Engineer: The binder covers a strand and neighbouring helices on a universal stress protein from Oxalobacteraceae.

The target is: MLKILLAVDGSENSLRAAAYIIKRASAAKDAHEVQLLNVQHPLHGDISAFVGSAQVKQYHHDEGMKAIAKARTMLEQAGIAHQYHLFVGDPASTVVRCAREWGCDEIAVGTQGHTAIANLFLGSVSSKIVSLSDVPVLLVK

The starting minibinder, 65 residues long, is: MRREWRFKGKTFIAYVERVIDARGRRVLQFTLEIHHPDGNTEVYEPPTERELREWIEWAEARAAQ

Predicted starting complex, target first:
């Protein structure tokens, strides 16, 4: 059993990471289990002053569910064992901490998130995950 | 402090820890975990105990719907 932490934000890069893990799991001899993770940055105080506390909480829940929706459907359709996890916190440290706590064998992420920066190979979150991780990190373009 | 309870089929866990942040400073981390019966989770890390209570109230109200 290989436990994979798949961190997604709903971007095309993160969905390609999901697709690659599914392709590998479908061809593999060893069973795969996917821990599907989204981490939302907290809204800062200036934004929360314009909306109510309940609205901020609903926003984070809804955005987290949107970010995982396509990857979750892909995993379900492929018959791959998985659970989803929604966090609000610092993305890179949360991903690495969850991989440790859940005993994941590997972290899979896209090279960049929603806003790809031209001429940049690796986004800031993905770069920090590589720097902090104790387990192999699979970067998918 | 740590509290664990069940509500509307979900397990809620609320706690505070002293943690070392990325800059090496000691800070308090407030956490609410919501564990669904199918193994899915939601985790919120508010900056204060007051916001932790607000997250708990919101999450319980949503679960009761």
């Amino acid at each position: 059993m290989l436990k994979i932490l798949l961190a997604v934000d709903g971007s095309e890069n993160s969905l390609r990471a999901a697709a690659y893990i599914i392709k590998r799991a479908s061809a593999a001899k060893d069973a795969h289990e996917v821990q599907l993770l989204n981490v939302q940055h907290p809204l800062h105080g200036d934004i929360s002053a314009f909306v109510g506390s309940a609205q901020v909480k609903q926003y984070h829940h809804d955005e987290g569910m949107k970010a995982i929706a396509k990857a979750r459907t892909m995993l379900e359709q492929a018959g791959i064992a998985h659970q989803y996890h929604l966090f609000v916190g610092d993305p890179a440290s949360t991903v690495v901490r969850c991989a440790r706590e859940w005993g994941c064998d590997e972290i899979a992420v896209g090279t960049q998130g929603h806003t790809a920066i031209a001429n940049l190979f690796l986004g800031s979150v993905s770069s920090k995950i590589v720097s902090l991780s104790d387990v192999p990190v699979l970067l998918v373009k | 402090m740590r509290r664990e309870w069940r509500f509307k089929g979900k397990t809620f866990i609320a706690y505070v820890e002293r943690v070392i942040d990325a800059r090496g400073r000691r800070v308090l981390q407030f956490t609410l975990e919501i564990h669904h019966p199918d193994g899915n989770t939601e985790v919120y890390e508010p900056p204060t105990e007051r916001e932790l209570r607000e997250w708990i109230e919101w999450a319980e109200a949503r679960a009761a719907q």

Analyst: Every structure and binding effect we discuss is computed, not measured. The binder's fourth strand pairs with target Y84, L86 and V88 through backbone hydrogen bonds, while its helix lies against target residues S53 to H61.

Engineer: The first round makes binder mutations E42K and E54P. Strand residue E42 touches target H61 and L86; helix residue E54 bonds to target S53 and K57. Is binding gained or reduced?

Analyst: Greatly reduced, in the prediction, with no reliable pose. Proline may disrupt the helix besides removing a salt bridge, though the charge reversal could contribute.

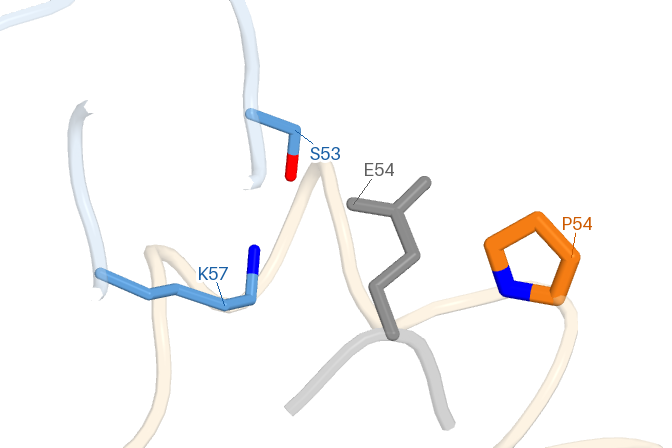
E54P overlaid on the earlier pose near target S53 and K57, with the old side chain gray, the new orange and target residues blue. Each close-up shows one of several predicted models, with close polar atoms joined by dashes; the text counts only contacts that most of the models share.

Engineer: Binder H36 grazes target Y84, and T41 pairs with the target strand and hydrogen-bonds to its H85. With H36Q and T41S, would binding get stronger?

Analyst: Yes, it is predicted to, and both carry forward. Serine keeps threonine's bonds, while glutamine adds one to target Y84, a plausible but unisolated source of the gain.

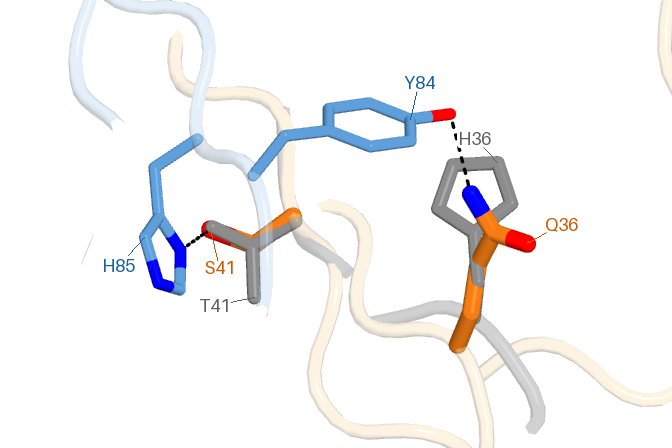
T41S and H36Q beside target Y84 and H85.

Engineer: Binder N40 rests on target Y84 and bonds to its backbone; E42 lies against target L86. Do N40D and E42A raise, lower or preserve binding?

Analyst: They lower predicted binding sharply, leaving no dependable placement. Aspartate cannot donate a hydrogen bond as asparagine can, and alanine offers less packing; either may matter.

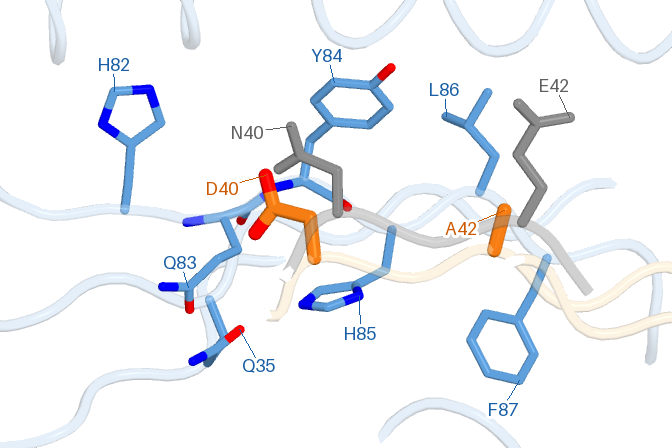
N40D and E42A overlaid on the earlier pose near target Y84 and L86.

Engineer: Binder S41 and V43 both pair with the target strand, V43 also touching its F87. What do S41E and V43L do to affinity?

Analyst: Computed affinity falls steeply, and the pose is uncertain. Longer side chains may crowd the paired strands.

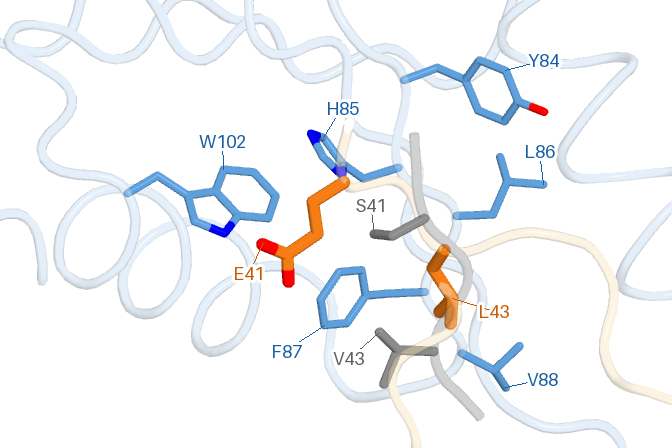
S41E and V43L overlaid on the earlier pose near target H85, F87 and W102.

Engineer: Next come N40F and E51I. Binder N40 bonds to target Y84, and E51 skims target S53 and K57. Is binding gained or reduced?

Analyst: Much reduced, as modelled, without a credible complex. Losing the amide's bond to the target backbone is one possible cause.

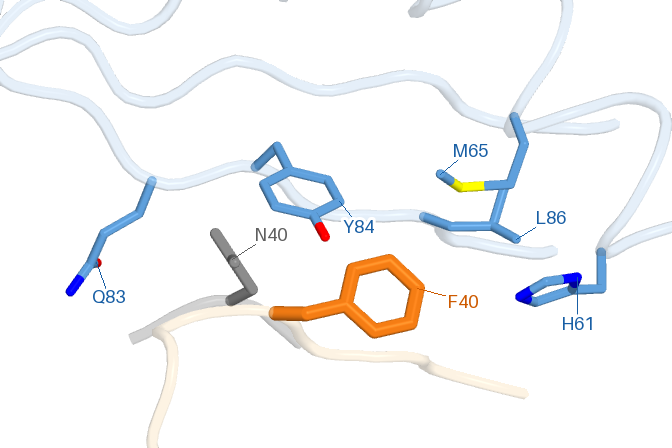
N40F near target Y84 and L86.

Engineer: Binder G39 brushes target Q83, Y84 and H85, while Y44 covers target V88. Would G39L and Y44S strengthen binding?

Analyst: No, it is expected to weaken greatly, and no clear pose emerges. Leucine may not fit where glycine does, and serine probably leaves the target's valine uncovered.

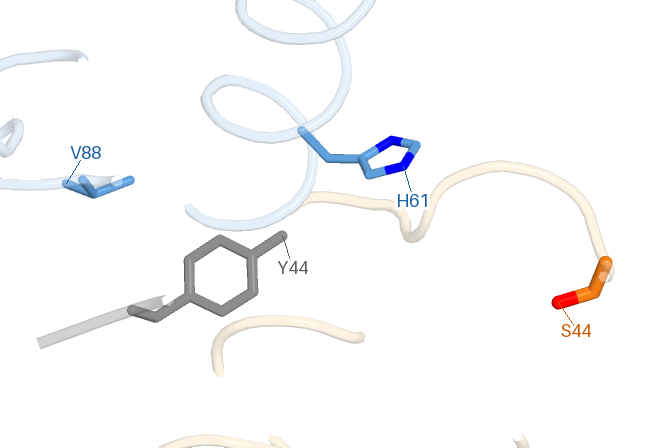
Y44S overlaid on the earlier pose near target H61 and V88.

Engineer: Binder loop residue D38 grazes target Q83, and S41 bonds to target H85. Do D38N and S41V raise, lower or preserve binding?

Analyst: They lower it severely in the prediction, with placement unresolved. Valine resembles the original threonine in shape, so I suspect the missing hydroxyl more than bulk.

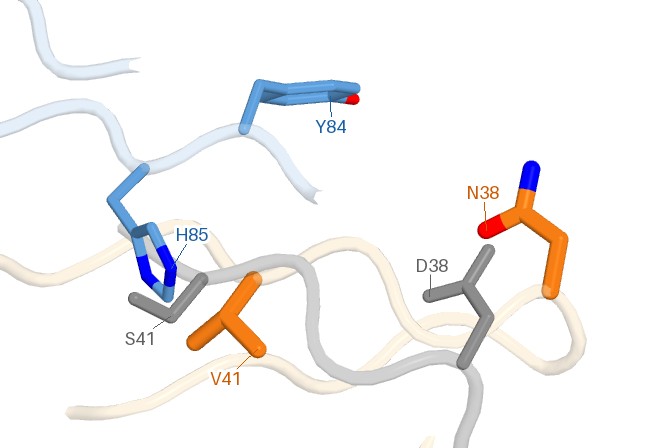
S41V and D38N with target Y84 and H85.

Engineer: What do E42D and E51D do to affinity? Binder E42 leans on target L86, and E51 just reaches target S53 and K57.

Analyst: They lower predicted affinity. D42 only brushes target H61 and L86, and D51 makes no lasting contact. With charge unchanged, shorter reach is the likely problem.

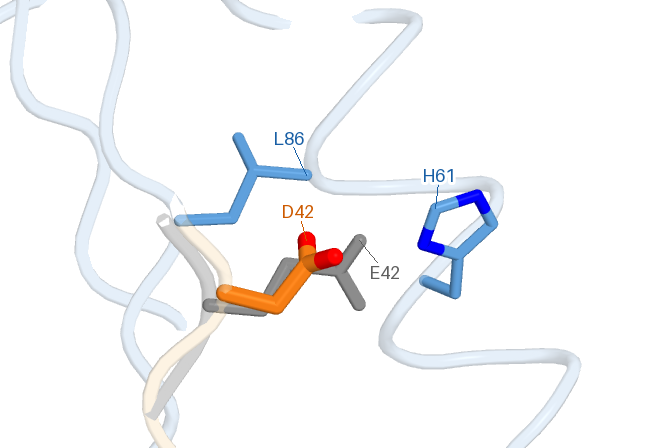
E42D beside target H61 and L86.

Engineer: Binder E51 has those same light contacts, while R62 lies against target H61 and hydrogen-bonds to it. Is binding gained or reduced with E51T and R62L?

Analyst: Reduced, by prediction. Neither replacement holds a target contact. Binder E42 gains a bond to target H61, but E54 loses its salt bridge to target K57 and W58 its contact with target A54, suggesting a loosened helix.

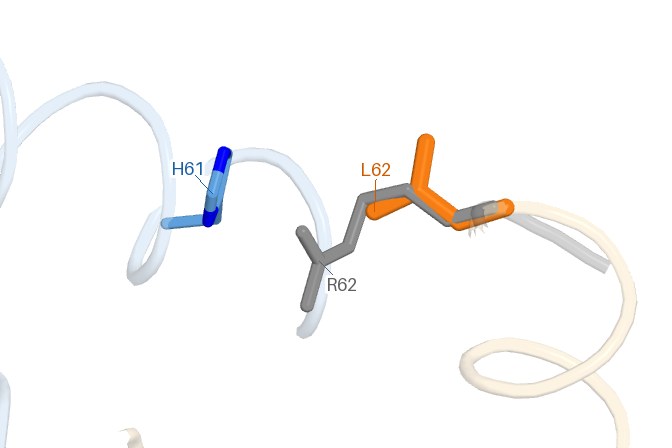
R62L with target H61.

Engineer: Binder E42 touches target L86, and E54 bonds to target S53 and K57. If the binder carried E42F and E54N, would binding get stronger?

Analyst: No, modelled binding weakens. Phenylalanine meets target H61, M65 and L86, but asparagine hardly reaches S53 and K57. The added packing apparently cannot offset the lost polar bonds.

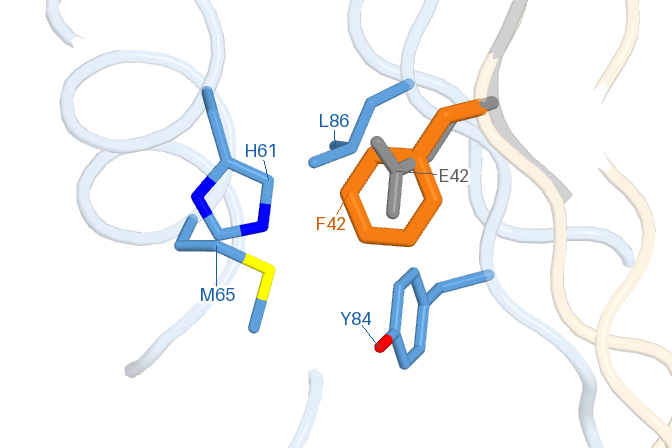
E42F among target H61, M65, Y84 and L86.

Engineer: Binder S41 bonds to target H85, and Y44 sits on target V88. Do S41R and Y44M raise, lower or preserve binding?

Analyst: They lower computed binding greatly, giving no trustworthy pose. Arginine may obstruct strand pairing, and methionine may replace the ring poorly.

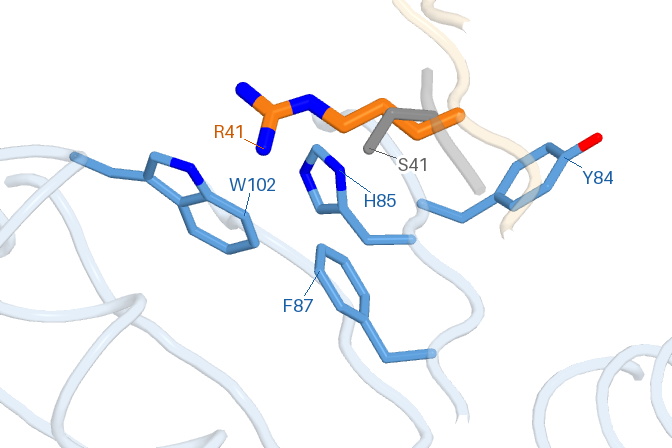
S41R near target Y84, H85, F87 and W102.

Engineer: Binder G39 skims the target strand, where N40 bonds to the Y84 backbone. What do G39A and N40D do to affinity?

Analyst: Predicted affinity drops sharply, with no settled pose. Both rounds containing N40D fare badly, which points to the amide, although neither isolates it.

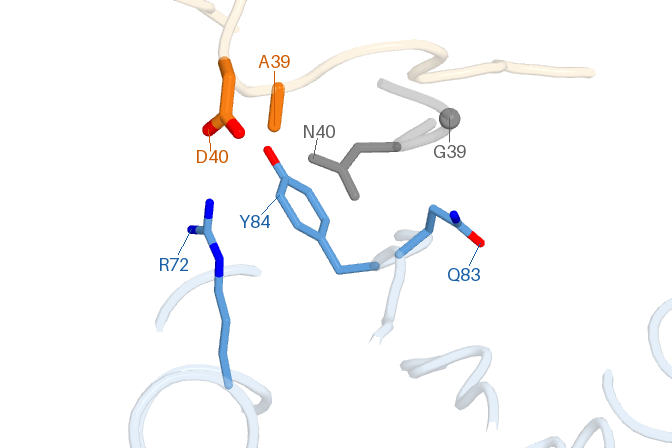
N40D and G39A overlaid on the earlier pose near target R72, Q83 and Y84.

Engineer: Binder W58 spans target A54, K57, Q58 and H61, and R62 bonds to that histidine. Is binding gained or reduced with W58Y and R62T?

Analyst: Reduced, as computed. Tyrosine keeps target A54 and K57 and bonds to Q58, but neither new residue holds H61, and binder E54 loses its salt bridge. Those losses seem to outweigh new packing of binder Y44 on target K57 and binder W55 on target V56.

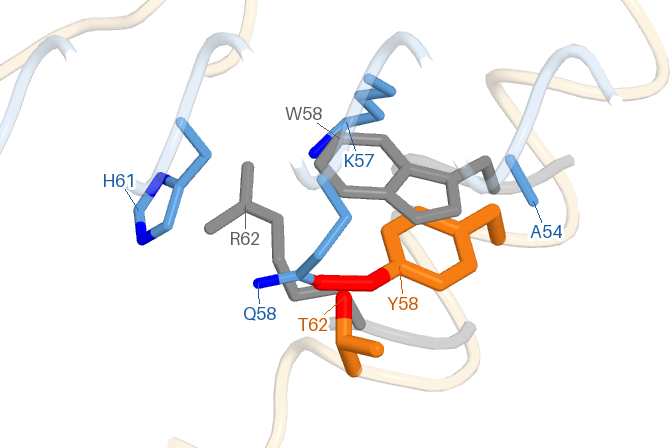
W58Y and R62T with target A54, K57, Q58 and H61.

Engineer: Binder D38 brushes target Q83, and W55 rests against target K57 and H60. Would D38N and W55Y strengthen binding?

Analyst: Yes, predicted binding improves, and both join the best design so far. N38 still only grazes target Q83, and Y55 retains just target K57, so the contacts don't explain the gain.

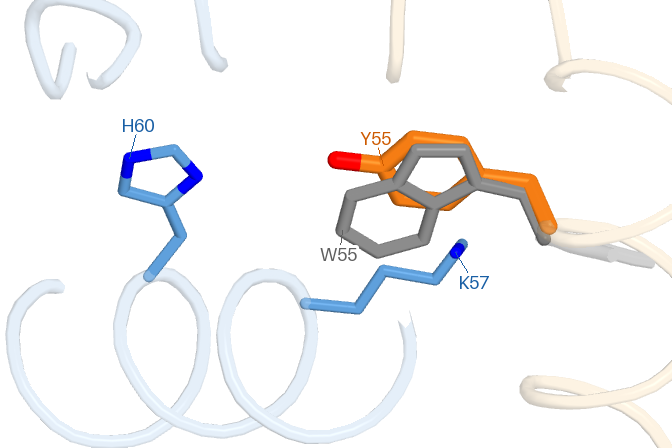
W55Y beside target K57 and H60.

Engineer: Binder L28, in the third strand, and T48, in a loop, make no persistent target contact. Do L28R and T48D raise, lower or preserve binding?

Analyst: They raise it in the prediction, and both are kept. Neither engages the target, but binder E51 gains a salt bridge to target K57, so the effect may be indirect.

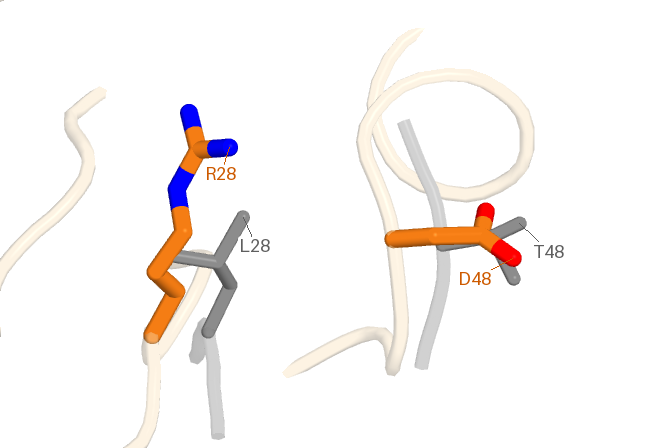
L28R and T48D on the binder.

Engineer: Binder N38 skims target Q83, and E54 now bonds only to target S53. What do N38Q and E54V do to affinity?

Analyst: They lower expected affinity. Glutamine keeps the faint contact, while valine merely brushes target S53 and K57. The lost hydrogen bond and valine's poor fit to helices are plausible causes.

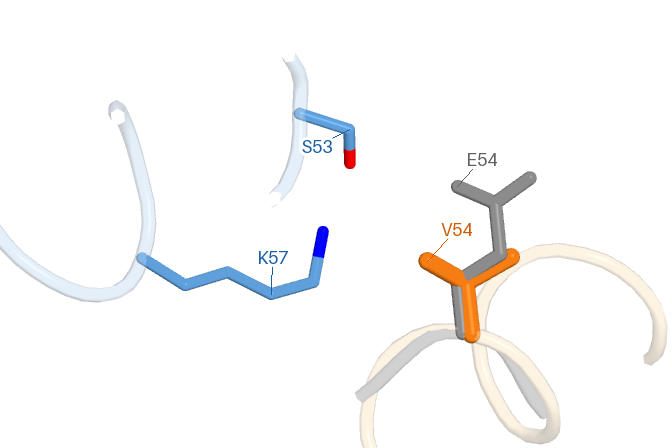
E54V near target S53 and K57.

Engineer: Binder E51 now bonds to target S53 and K57, and Y55 lies along that lysine. Is binding gained or reduced with E51D and Y55R?

Analyst: Greatly reduced, as modelled, and the binder shifts. D51 scarcely reaches target K57, while R55 presses a positive charge against it. Trading attraction for repulsion probably accounts for the drop.

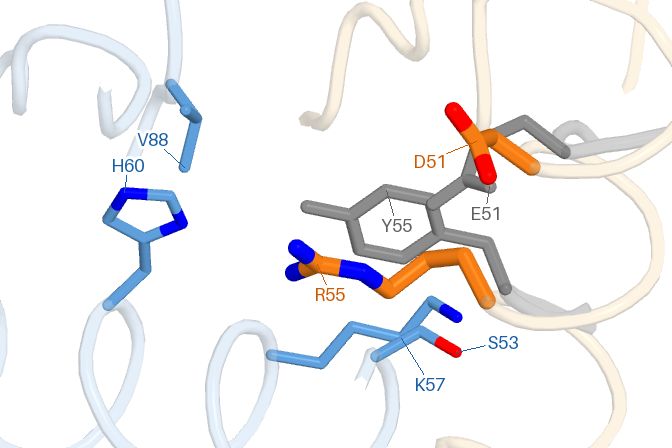
E51D and Y55R with target S53, K57, H60 and V88.

Engineer: Binder N40 still bonds to target Y84, and Y55 touches target K57. Would N40K and Y55I make binding stronger?

Analyst: No, it is predicted to be far weaker, with no convincing pose. Lysine probably cannot reproduce asparagine's short backbone bond, and isoleucine lacks an aromatic face for the target's lysine.

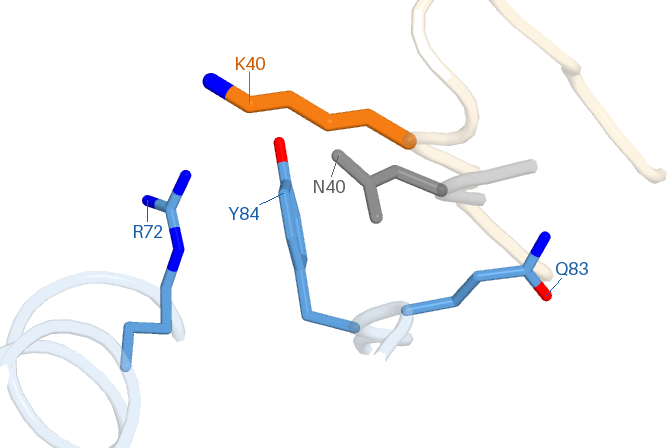
N40K near target R72, Q83 and Y84.

Engineer: Which design is best overall?

Analyst: The one carrying L28R, H36Q, D38N, T41S, T48D and W55Y, with a confidently modelled interface and far better predicted binding than the start.

Its sequence is: MRREWRFKGKTFIAYVERVIDARGRRVRQFTLEIHQPNGNSEVYEPPDERELREYIEWAEARAAQ

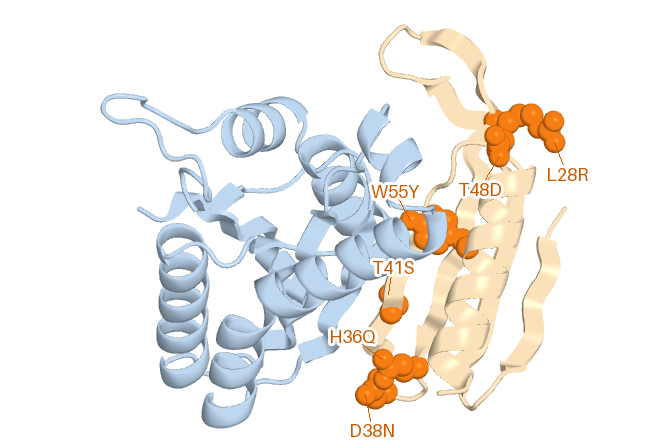
The final complex, target pale blue and binder pale orange, with side chains that differ from the start as orange spheres.

Engineer: What does this target want from a binder?

Analyst: The predictions favor a strand paired with target Y84 to V88. Along it, the binder has glycine at 39, asparagine at 40, a small hydroxyl side chain at 41, glutamate at 42, valine at 43 and tyrosine at 44. On either side, binder Q36 bonds to target Y84 and binder E45 forms a salt bridge with target R97.

On the binder's helix, they favor glutamates at 51 and 54 facing target S53 and K57, tyrosine at 55 and tryptophan at 58 against that lysine, and arginine at 62 for target H61.

Because the mutations come in pairs, individual preferences remain inferences. Still, the predictions argue against replacing binder N40, putting bulk or a nonpolar group at 41, shortening the glutamates, placing proline in the helix, or bringing positive charge beside target K57.